# Nanobody substitutions against a Spiroplasma HNH motif protein

The target is a Spiroplasma protein containing an HNH endonuclease signature motif, and the sequence used here may be one domain of it.

Target sequence: MIRRKKWEKHEKEKIWNNYTKKMNSSFKGLSEFWTLNVQAPCPWCCLPMIKGAYQGEQPTSAFVWNIDHIDGNSSNNNWQNLQPMHVECNIKKD

Starting nanobody (VHH), 118 residues: EVQLVESGGGVVQPGRSLRLSCAASGFTFSKYPMHWVRQAPGKGLEWIGNINTGGFPNYNPSLKSLVTISRDDSTNTLYLQMNSLRAEDTAIYYCARQKRGIFILDYWGKGTLVTVSS

In silico complex, binder last:
Amino acid sequence: MIRRKKWEKHEKEKIWNNYTKKMNSSFKGLSEFWTLNVQAPCPWCCLPMIKGAYQGEQPTSAFVWNIDHIDGNSSNNNWQNLQPMHVECNIKKD
Amino acid sequence: EVQLVESGGGVVQPGRSLRLSCAASGFTFSKYPMHWVRQAPGKGLEWIGNINTGGFPNYNPSLKSLVTISRDDSTNTLYLQMNSLRAEDTAIYYCARQKRGIFILDYWGKGTLVTVSS
Repeated sequence: MIRRKKWEKHEKEKIWNNYTKKMNSSFKGLSEFWTLNVQAPCPWCCLPMIKGAYQGEQPTSAFVWNIDHIDGNSSNNNWQNLQPMHVECNIKKD
Repeated sequence: EVQLVESGGGVVQPGRSLRLSCAASGFTFSKYPMHWVRQAPGKGLEWIGNINTGGFPNYNPSLKSLVTISRDDSTNTLYLQMNSLRAEDTAIYYCARQKRGIFILDYWGKGTLVTVSS
């Protein structure tokens, strides 16, 4: 039996903050629109994810996100390989 | 090869409108989110907005009332409509493609210059 990695709160926060930090440093105006402490665009569909709406912590909604492995390898948990993504979009990417 | 070619720039008077186009080739345009970004002389890049593969646009809030982004997947063309232009809108305007599944703009056009001058 293979257990899914359970992400701790500080790890989810780091992944979210790394993602939004890259966007905020790249372009004037992104942080103003996306309120990057609260919400950010999904890397797949560009629609909002809400920081507090991690999968399993909130009722299912259009804003719910989980951890995406950018390279598709769930064993590669290097911080640079991790980003938030809508649950449904992550399934579609897969 | 992926190509993005902006057009429609030029010198315009304040208060006028201008529509920019971005012609895309070398990829399946309909499968990629697309962005408009501008750079005023001596300044950093400023994000104008994007449009996802479903045609839903998002805008920089400071520009939201002045701009409209649309796409025509049948002609592989991205559009930026700008209204009530001001001198501060003088910039090089770029279209850019977002890589699927990551918020990275992987291909950029060469840009088209818009000069707003009285």

The site on the target draws on helices (Y19, K22, M23, S25, S26, L30, F33), strands (P41, C42, C46, L47, Q83, M85) and loops (F27, W34, P43, W44, C45, I70). Numbering is sequential along each chain and follows no antibody scheme. All structures and binding effects here are computed, not measured.

## 1. N52->Q + Q98->L

According to the prediction, N52->Q in CDR2 together with Q98->L in CDR3 makes the binder worse at holding the target. Neither the start nor this mutant can be placed reliably on the target, so contacts offer no explanation. The start remains the running best.

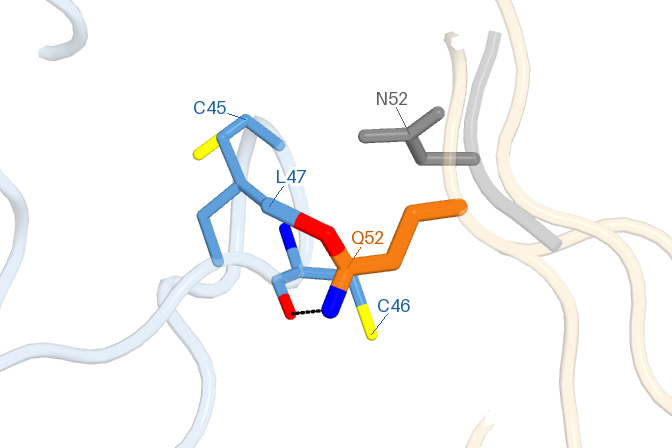
Binder N52->Q, with the old side chain gray, the new one orange, and target C45, C46 and L47 blue. Here and below, any dashes link polar atoms that lie close in one sampled model; some don't hold up in repeat predictions, and the text doesn't count them.

## 2. N58->L + G101->N

Bearing N58->L in CDR2 and G101->N in CDR3, the binder is predicted to bind less strongly. One position trades an amide for a hydrocarbon, while the other gives up glycine's flexibility. The binding geometry is still uncertain, and neither substitution can be singled out.

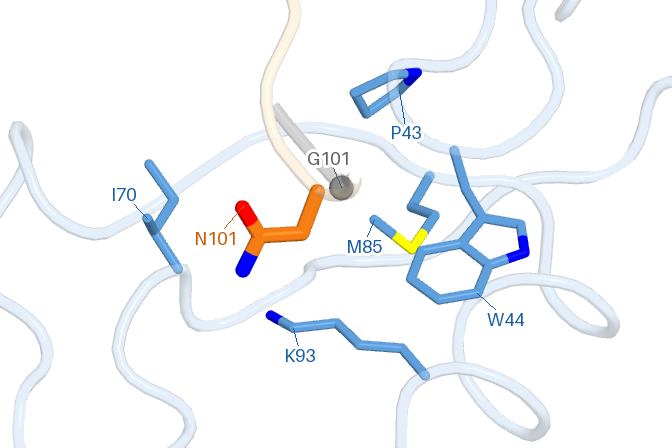
Binder G101->N with target P43, W44, I70, M85 and K93.

## 3. I102->W

Predicted affinity for the I102->W mutant goes down. This CDR3 position receives a much larger, aromatic side chain, but without a dependable model of either complex the cause stays open.

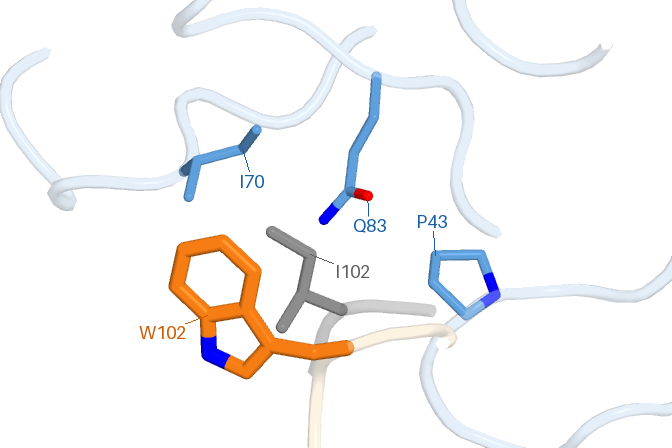
Binder I102->W with target P43, I70 and Q83.

## 4. N52->L

In the computation, N52->L weakens the binder's hold on the target. Leucine is close to asparagine in size, but its side chain cannot form hydrogen bonds. Whether that matters here is unclear, since the binder's placement remains unresolved.

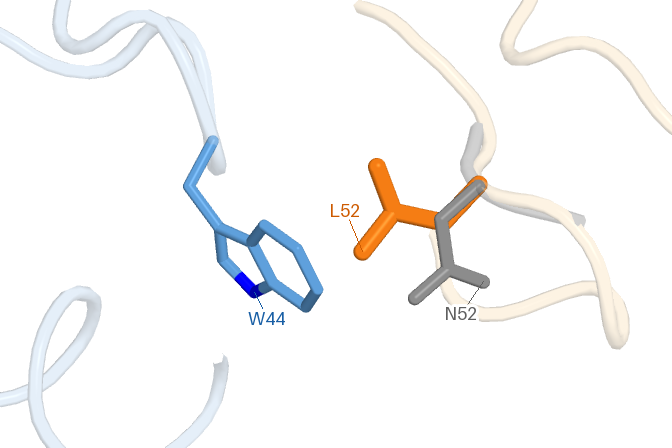
Binder N52->L with target W44, the old binder laid onto the new pose.

## 5. N58->T

With N58->T, the binder is expected to bind more strongly, and this mutant becomes the running best. A well-defined complex now emerges, in which T58 in CDR2 rests against target F33 and W34. Threonine's methyl group plausibly suits these aromatic rings better than asparagine's polar amide does.

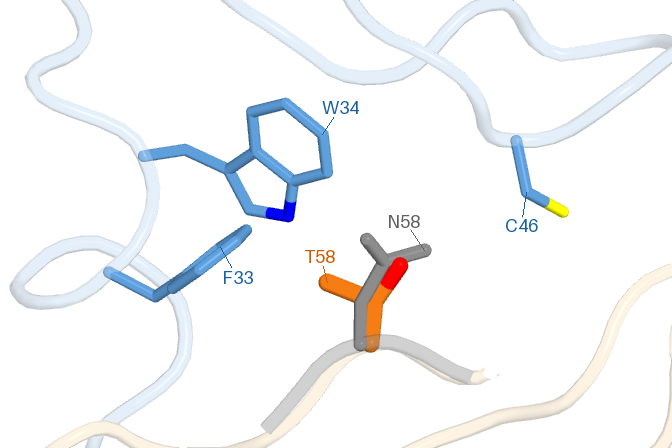
Binder N58->T with target F33, W34 and C46.

## 6. F103->Y

Predicted affinity rises with F103->Y, which is carried forward alongside T58. Both the old and the new CDR3 ring lie against target Y19, M23 and P41. Tyrosine preserves that hydrophobic fit and adds a hydroxyl, though the unchanged contacts do not explain the gain.

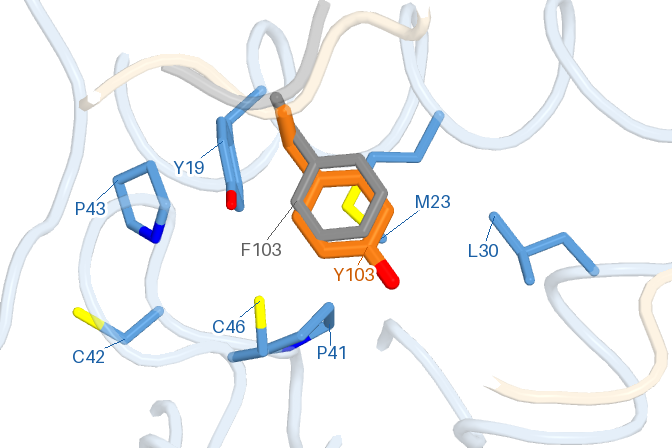
Binder F103->Y with target Y19, M23, L30, P41 and P43.

## 7. Y103->I

The prediction has Y103->I making the binder far worse at holding the target. Tyrosine meets target Y19, M23 and P41, whereas the isoleucine mutant has no reliable placement. A shorter, branched side chain probably cannot cover the surface that a flat ring does, so hydrophobicity alone seems insufficient.

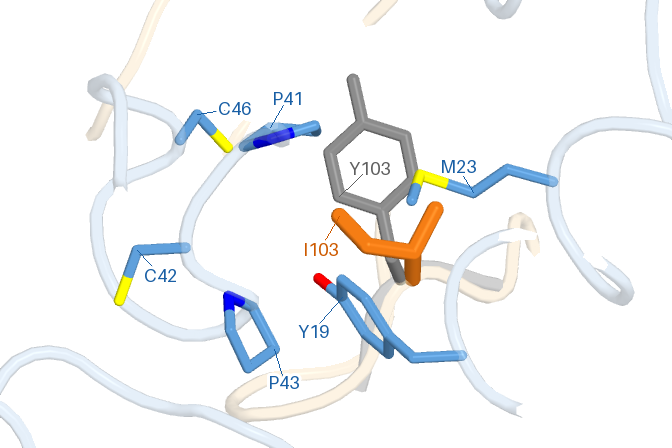
Binder Y103->I with target Y19, M23, P41 and P43.

## 8. N52->T + G101->L

Carrying N52->T + G101->L, the binder is predicted to bind much less strongly. In the running best, binder N52 donates a hydrogen bond to the backbone of target C45 and sits against C45 and C46, while the backbone of binder G101 bonds to target Q83.

The mutant complex is poorly defined. Threonine may lack the reach for the first bond, or leucine may distort the loop that makes the second.

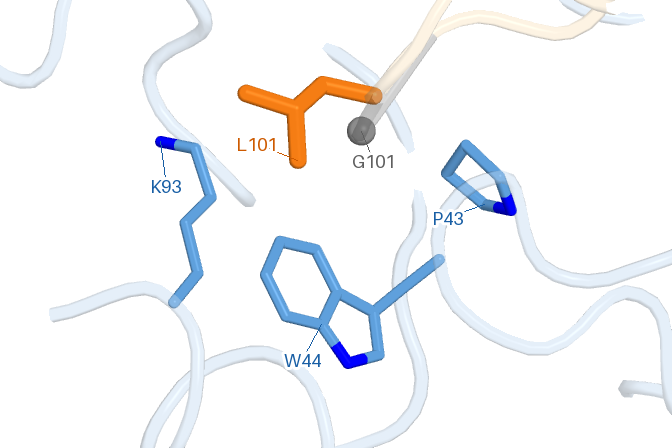
Binder G101->L with target P43, W44 and K93.

## 9. P33->D + F56->G

Computed affinity for P33->D + F56->G falls sharply. Beforehand, binder P33 in CDR1 leans on target C46, and binder F56 in CDR2 only grazes target L47. Afterwards, the binder cannot be positioned with confidence. A charge at a nonpolar contact could be costly, as could a loosened CDR2, and this pair does not separate the two.

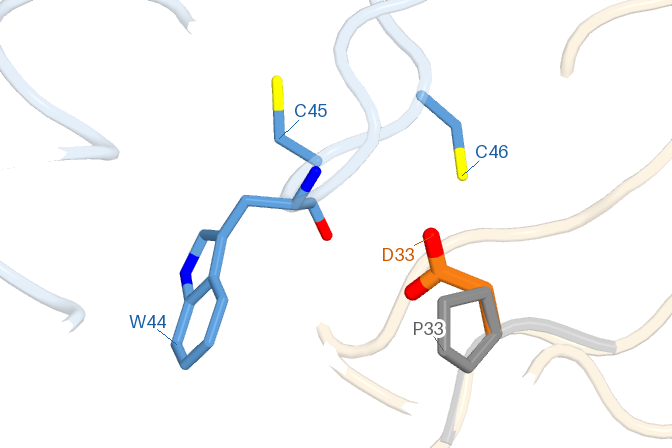
Binder P33->D with target W44, C45 and C46, the mutant laid onto the earlier design's pose.

## 10. R100->M + I102->R

According to the prediction, R100->M + I102->R makes the binder far better at holding the target, and both CDR3 substitutions join the running best. Methionine keeps position 100 against target W44, offering the indole a flexible, uncharged partner. Arginine keeps position 102 against target I70, although its positive charge lies near that of target K22.

Elsewhere, binder W47 gains contact with target F33, and binder Y103 with target L30 and P43. The benefit may therefore come from better seating of the whole interface, enough to outweigh any repulsion. This mutant alone cannot divide the credit.

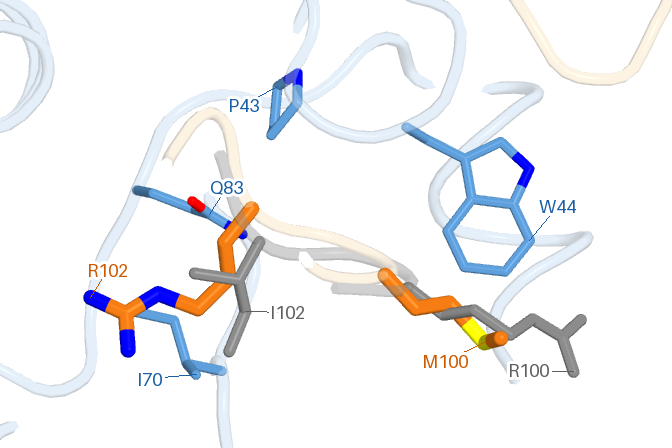
Binder R100->M + I102->R with target P43, W44, I70 and Q83.

## 11. N52->G + R102->W

With N52->G + R102->W, the modelled binder binds far less strongly. Glycine loses the hydrogen bond to target C45 and only brushes C45 and C46. Tryptophan removes the charge pairing and lies against target K22, but leaves target I70. Binder Y103 also loses target P43. Together, these losses seem to exceed any electrostatic relief.

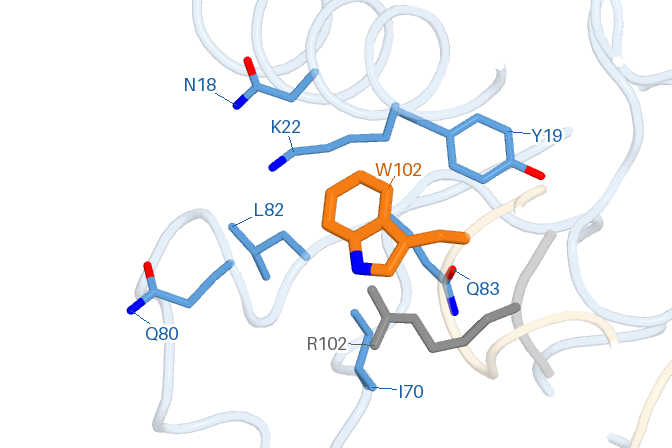
Binder R102->W with target Y19, K22, I70 and Q83.

## 12. Y103->R

Predicted affinity drops steeply for Y103->R. Tyrosine in the running best nestles among target Y19, M23, L30, P41, P43 and C46, while arginine yields no trustworthy complex. This largely nonpolar pocket probably offers little to compensate for stripping water from a charged group.

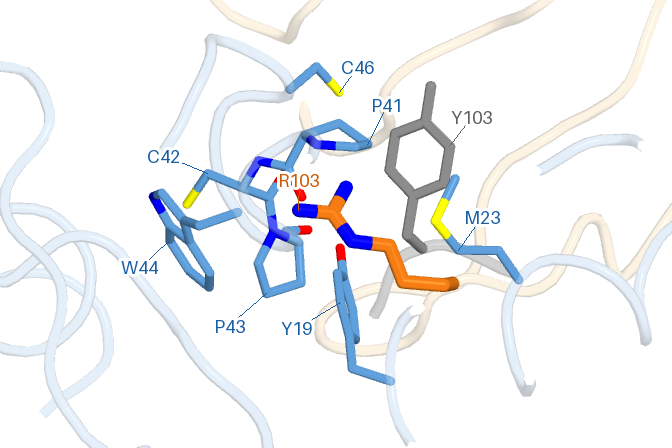
Binder Y103->R with target Y19, M23, P41 and P43, the mutant overlaid on the earlier design's pose.

## 13. R102->Y + Y103->V

By computation, R102->Y + Y103->V greatly loosens the binder's hold. The old residues reach target I70 and the nonpolar pocket respectively, but the new ones cannot be located reliably. Valine being too small for the pocket would fit the isoleucine result at 103, though the substitution at 102 may contribute too.

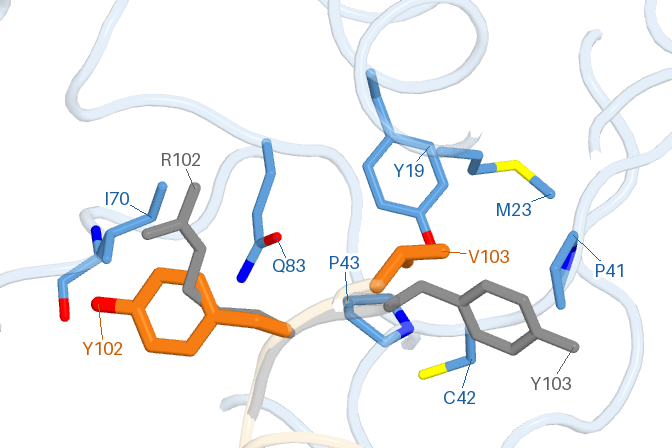
Binder R102->Y + Y103->V with target Y19, M23, P41 and I70, the mutant overlaid on the earlier design's pose.

## 14. R102->I

Bearing R102->I, the binder is expected to bind much more weakly. Isoleucine still touches target I70 and removes the like charge near target K22, yet binder L105 loses both its backbone hydrogen bond and its packing with target S26.

Because M100 stays, this reversion shows that R102 matters in this background. Its own contacts do not say why, but it may help set the shape of CDR3.

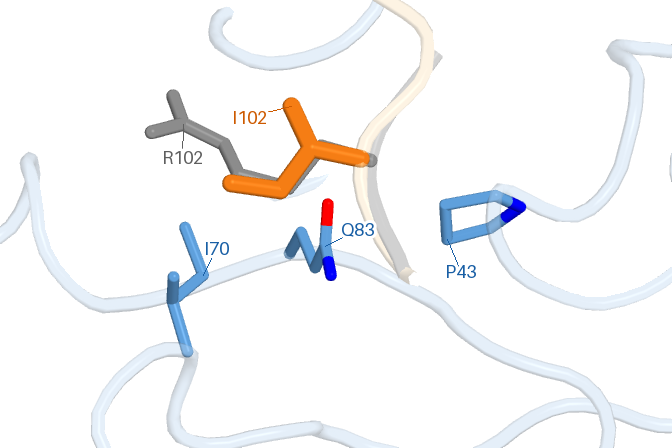
Binder R102->I with target P43, I70 and Q83.

## 15. G54->D + R102->I

Modelled affinity for G54->D + R102->I is far lower. Position 54 in CDR2 makes no persistent target contact as either residue, and I102 again meets target I70. Binder framework residues V37 and L45 lose target F27, while binder Y103 loses target L30. Since R102->I alone causes a large drop, little can be concluded about the aspartate.

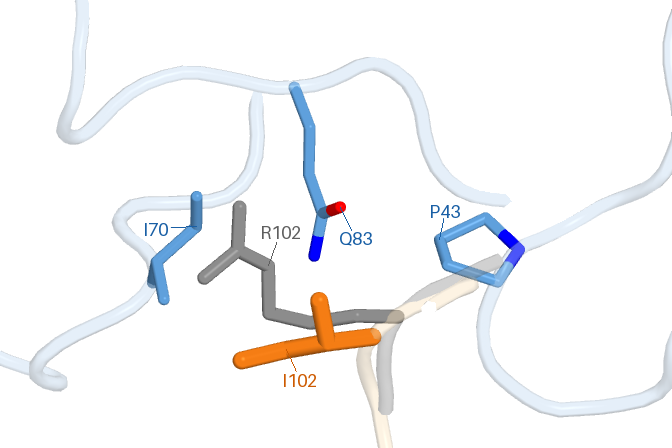
The binder's R102->I substitution with target P43, I70 and Q83.

## 16. G101->P

According to the prediction, G101->P leaves the binder far worse at holding the target. Proline keeps the backbone hydrogen bond to target Q83 and adds contacts with target W44 and K93. However, binder L45 parts from target F27, binder Y103 from target L30, and binder L105 loses its bond to target S26. The rigid ring may reshape CDR3, gaining local contact at the expense of the wider fit.

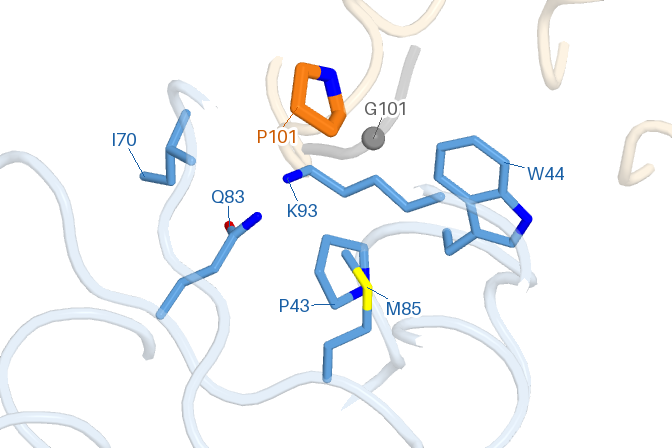
Binder G101->P with target W44, Q83 and K93.

## 17. Y103->K + I104->N

With Y103->K + I104->N, the binder is predicted to bind far less strongly, and its position on the target becomes uncertain. Binder Y103 occupies the nonpolar pocket, whereas its CDR3 neighbour I104 only skims target K22, S25 and S26. Replacing the ring with a charge is the likelier cause, given Y103->R, but I104->N is not tested alone.

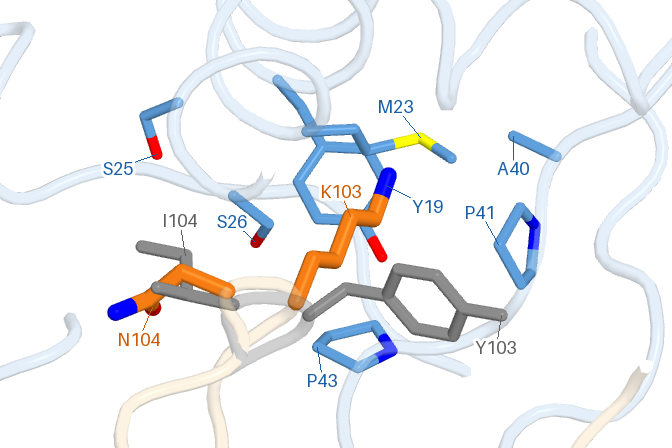
Binder Y103->K + I104->N with target Y19, M23, S25, S26 and P41, the mutant laid onto the earlier design's pose.

## The overall best design

Mutant 10 is the overall best, carrying N58->T + R100->M + I102->R + F103->Y. It is predicted to bind far better than the start, with a confidently modelled interface.

Final sequence: EVQLVESGGGVVQPGRSLRLSCAASGFTFSKYPMHWVRQAPGKGLEWIGNINTGGFPTYNPSLKSLVTISRDDSTNTLYLQMNSLRAEDTAIYYCARQKMGRYILDYWGKGTLVTVSS

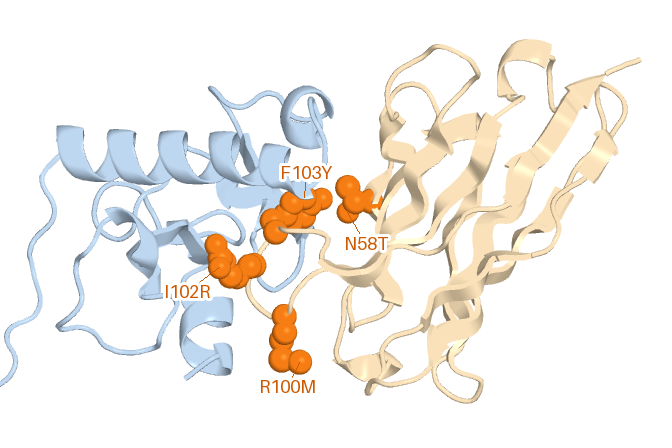
The final complex, with the target pale blue, the binder pale orange, and side chains that differ from the start as orange spheres.

## What this target wants from a binder

The predictions favor an aromatic ring at binder position 103, tyrosine over phenylalanine, in the pocket around target Y19, M23 and P41. They also favor arginine at 102 against target I70, glycine at 101 bonding to target Q83, asparagine at 52 bonding to target C45, and threonine at 58 beside target F33 and W34. Methionine at 100 fits against target W44, though its separate contribution is unknown.

The modelled interface extends further. Binder P33 meets target C46, and binder Q98 and L105 form hydrogen bonds to target P43 and S26 respectively. In the framework, hydrophobic V37, L45 and W108 surround target F27, while binder W47 covers target L30 and F33.

The predictions disfavor aliphatic or positively charged residues at 103, the larger residues tried at 101, and replacements for N52 or R102, although some of this evidence comes from paired substitutions. They also caution against judging a substitution locally, since an added contact or a removed repulsion can accompany a poorer fit elsewhere.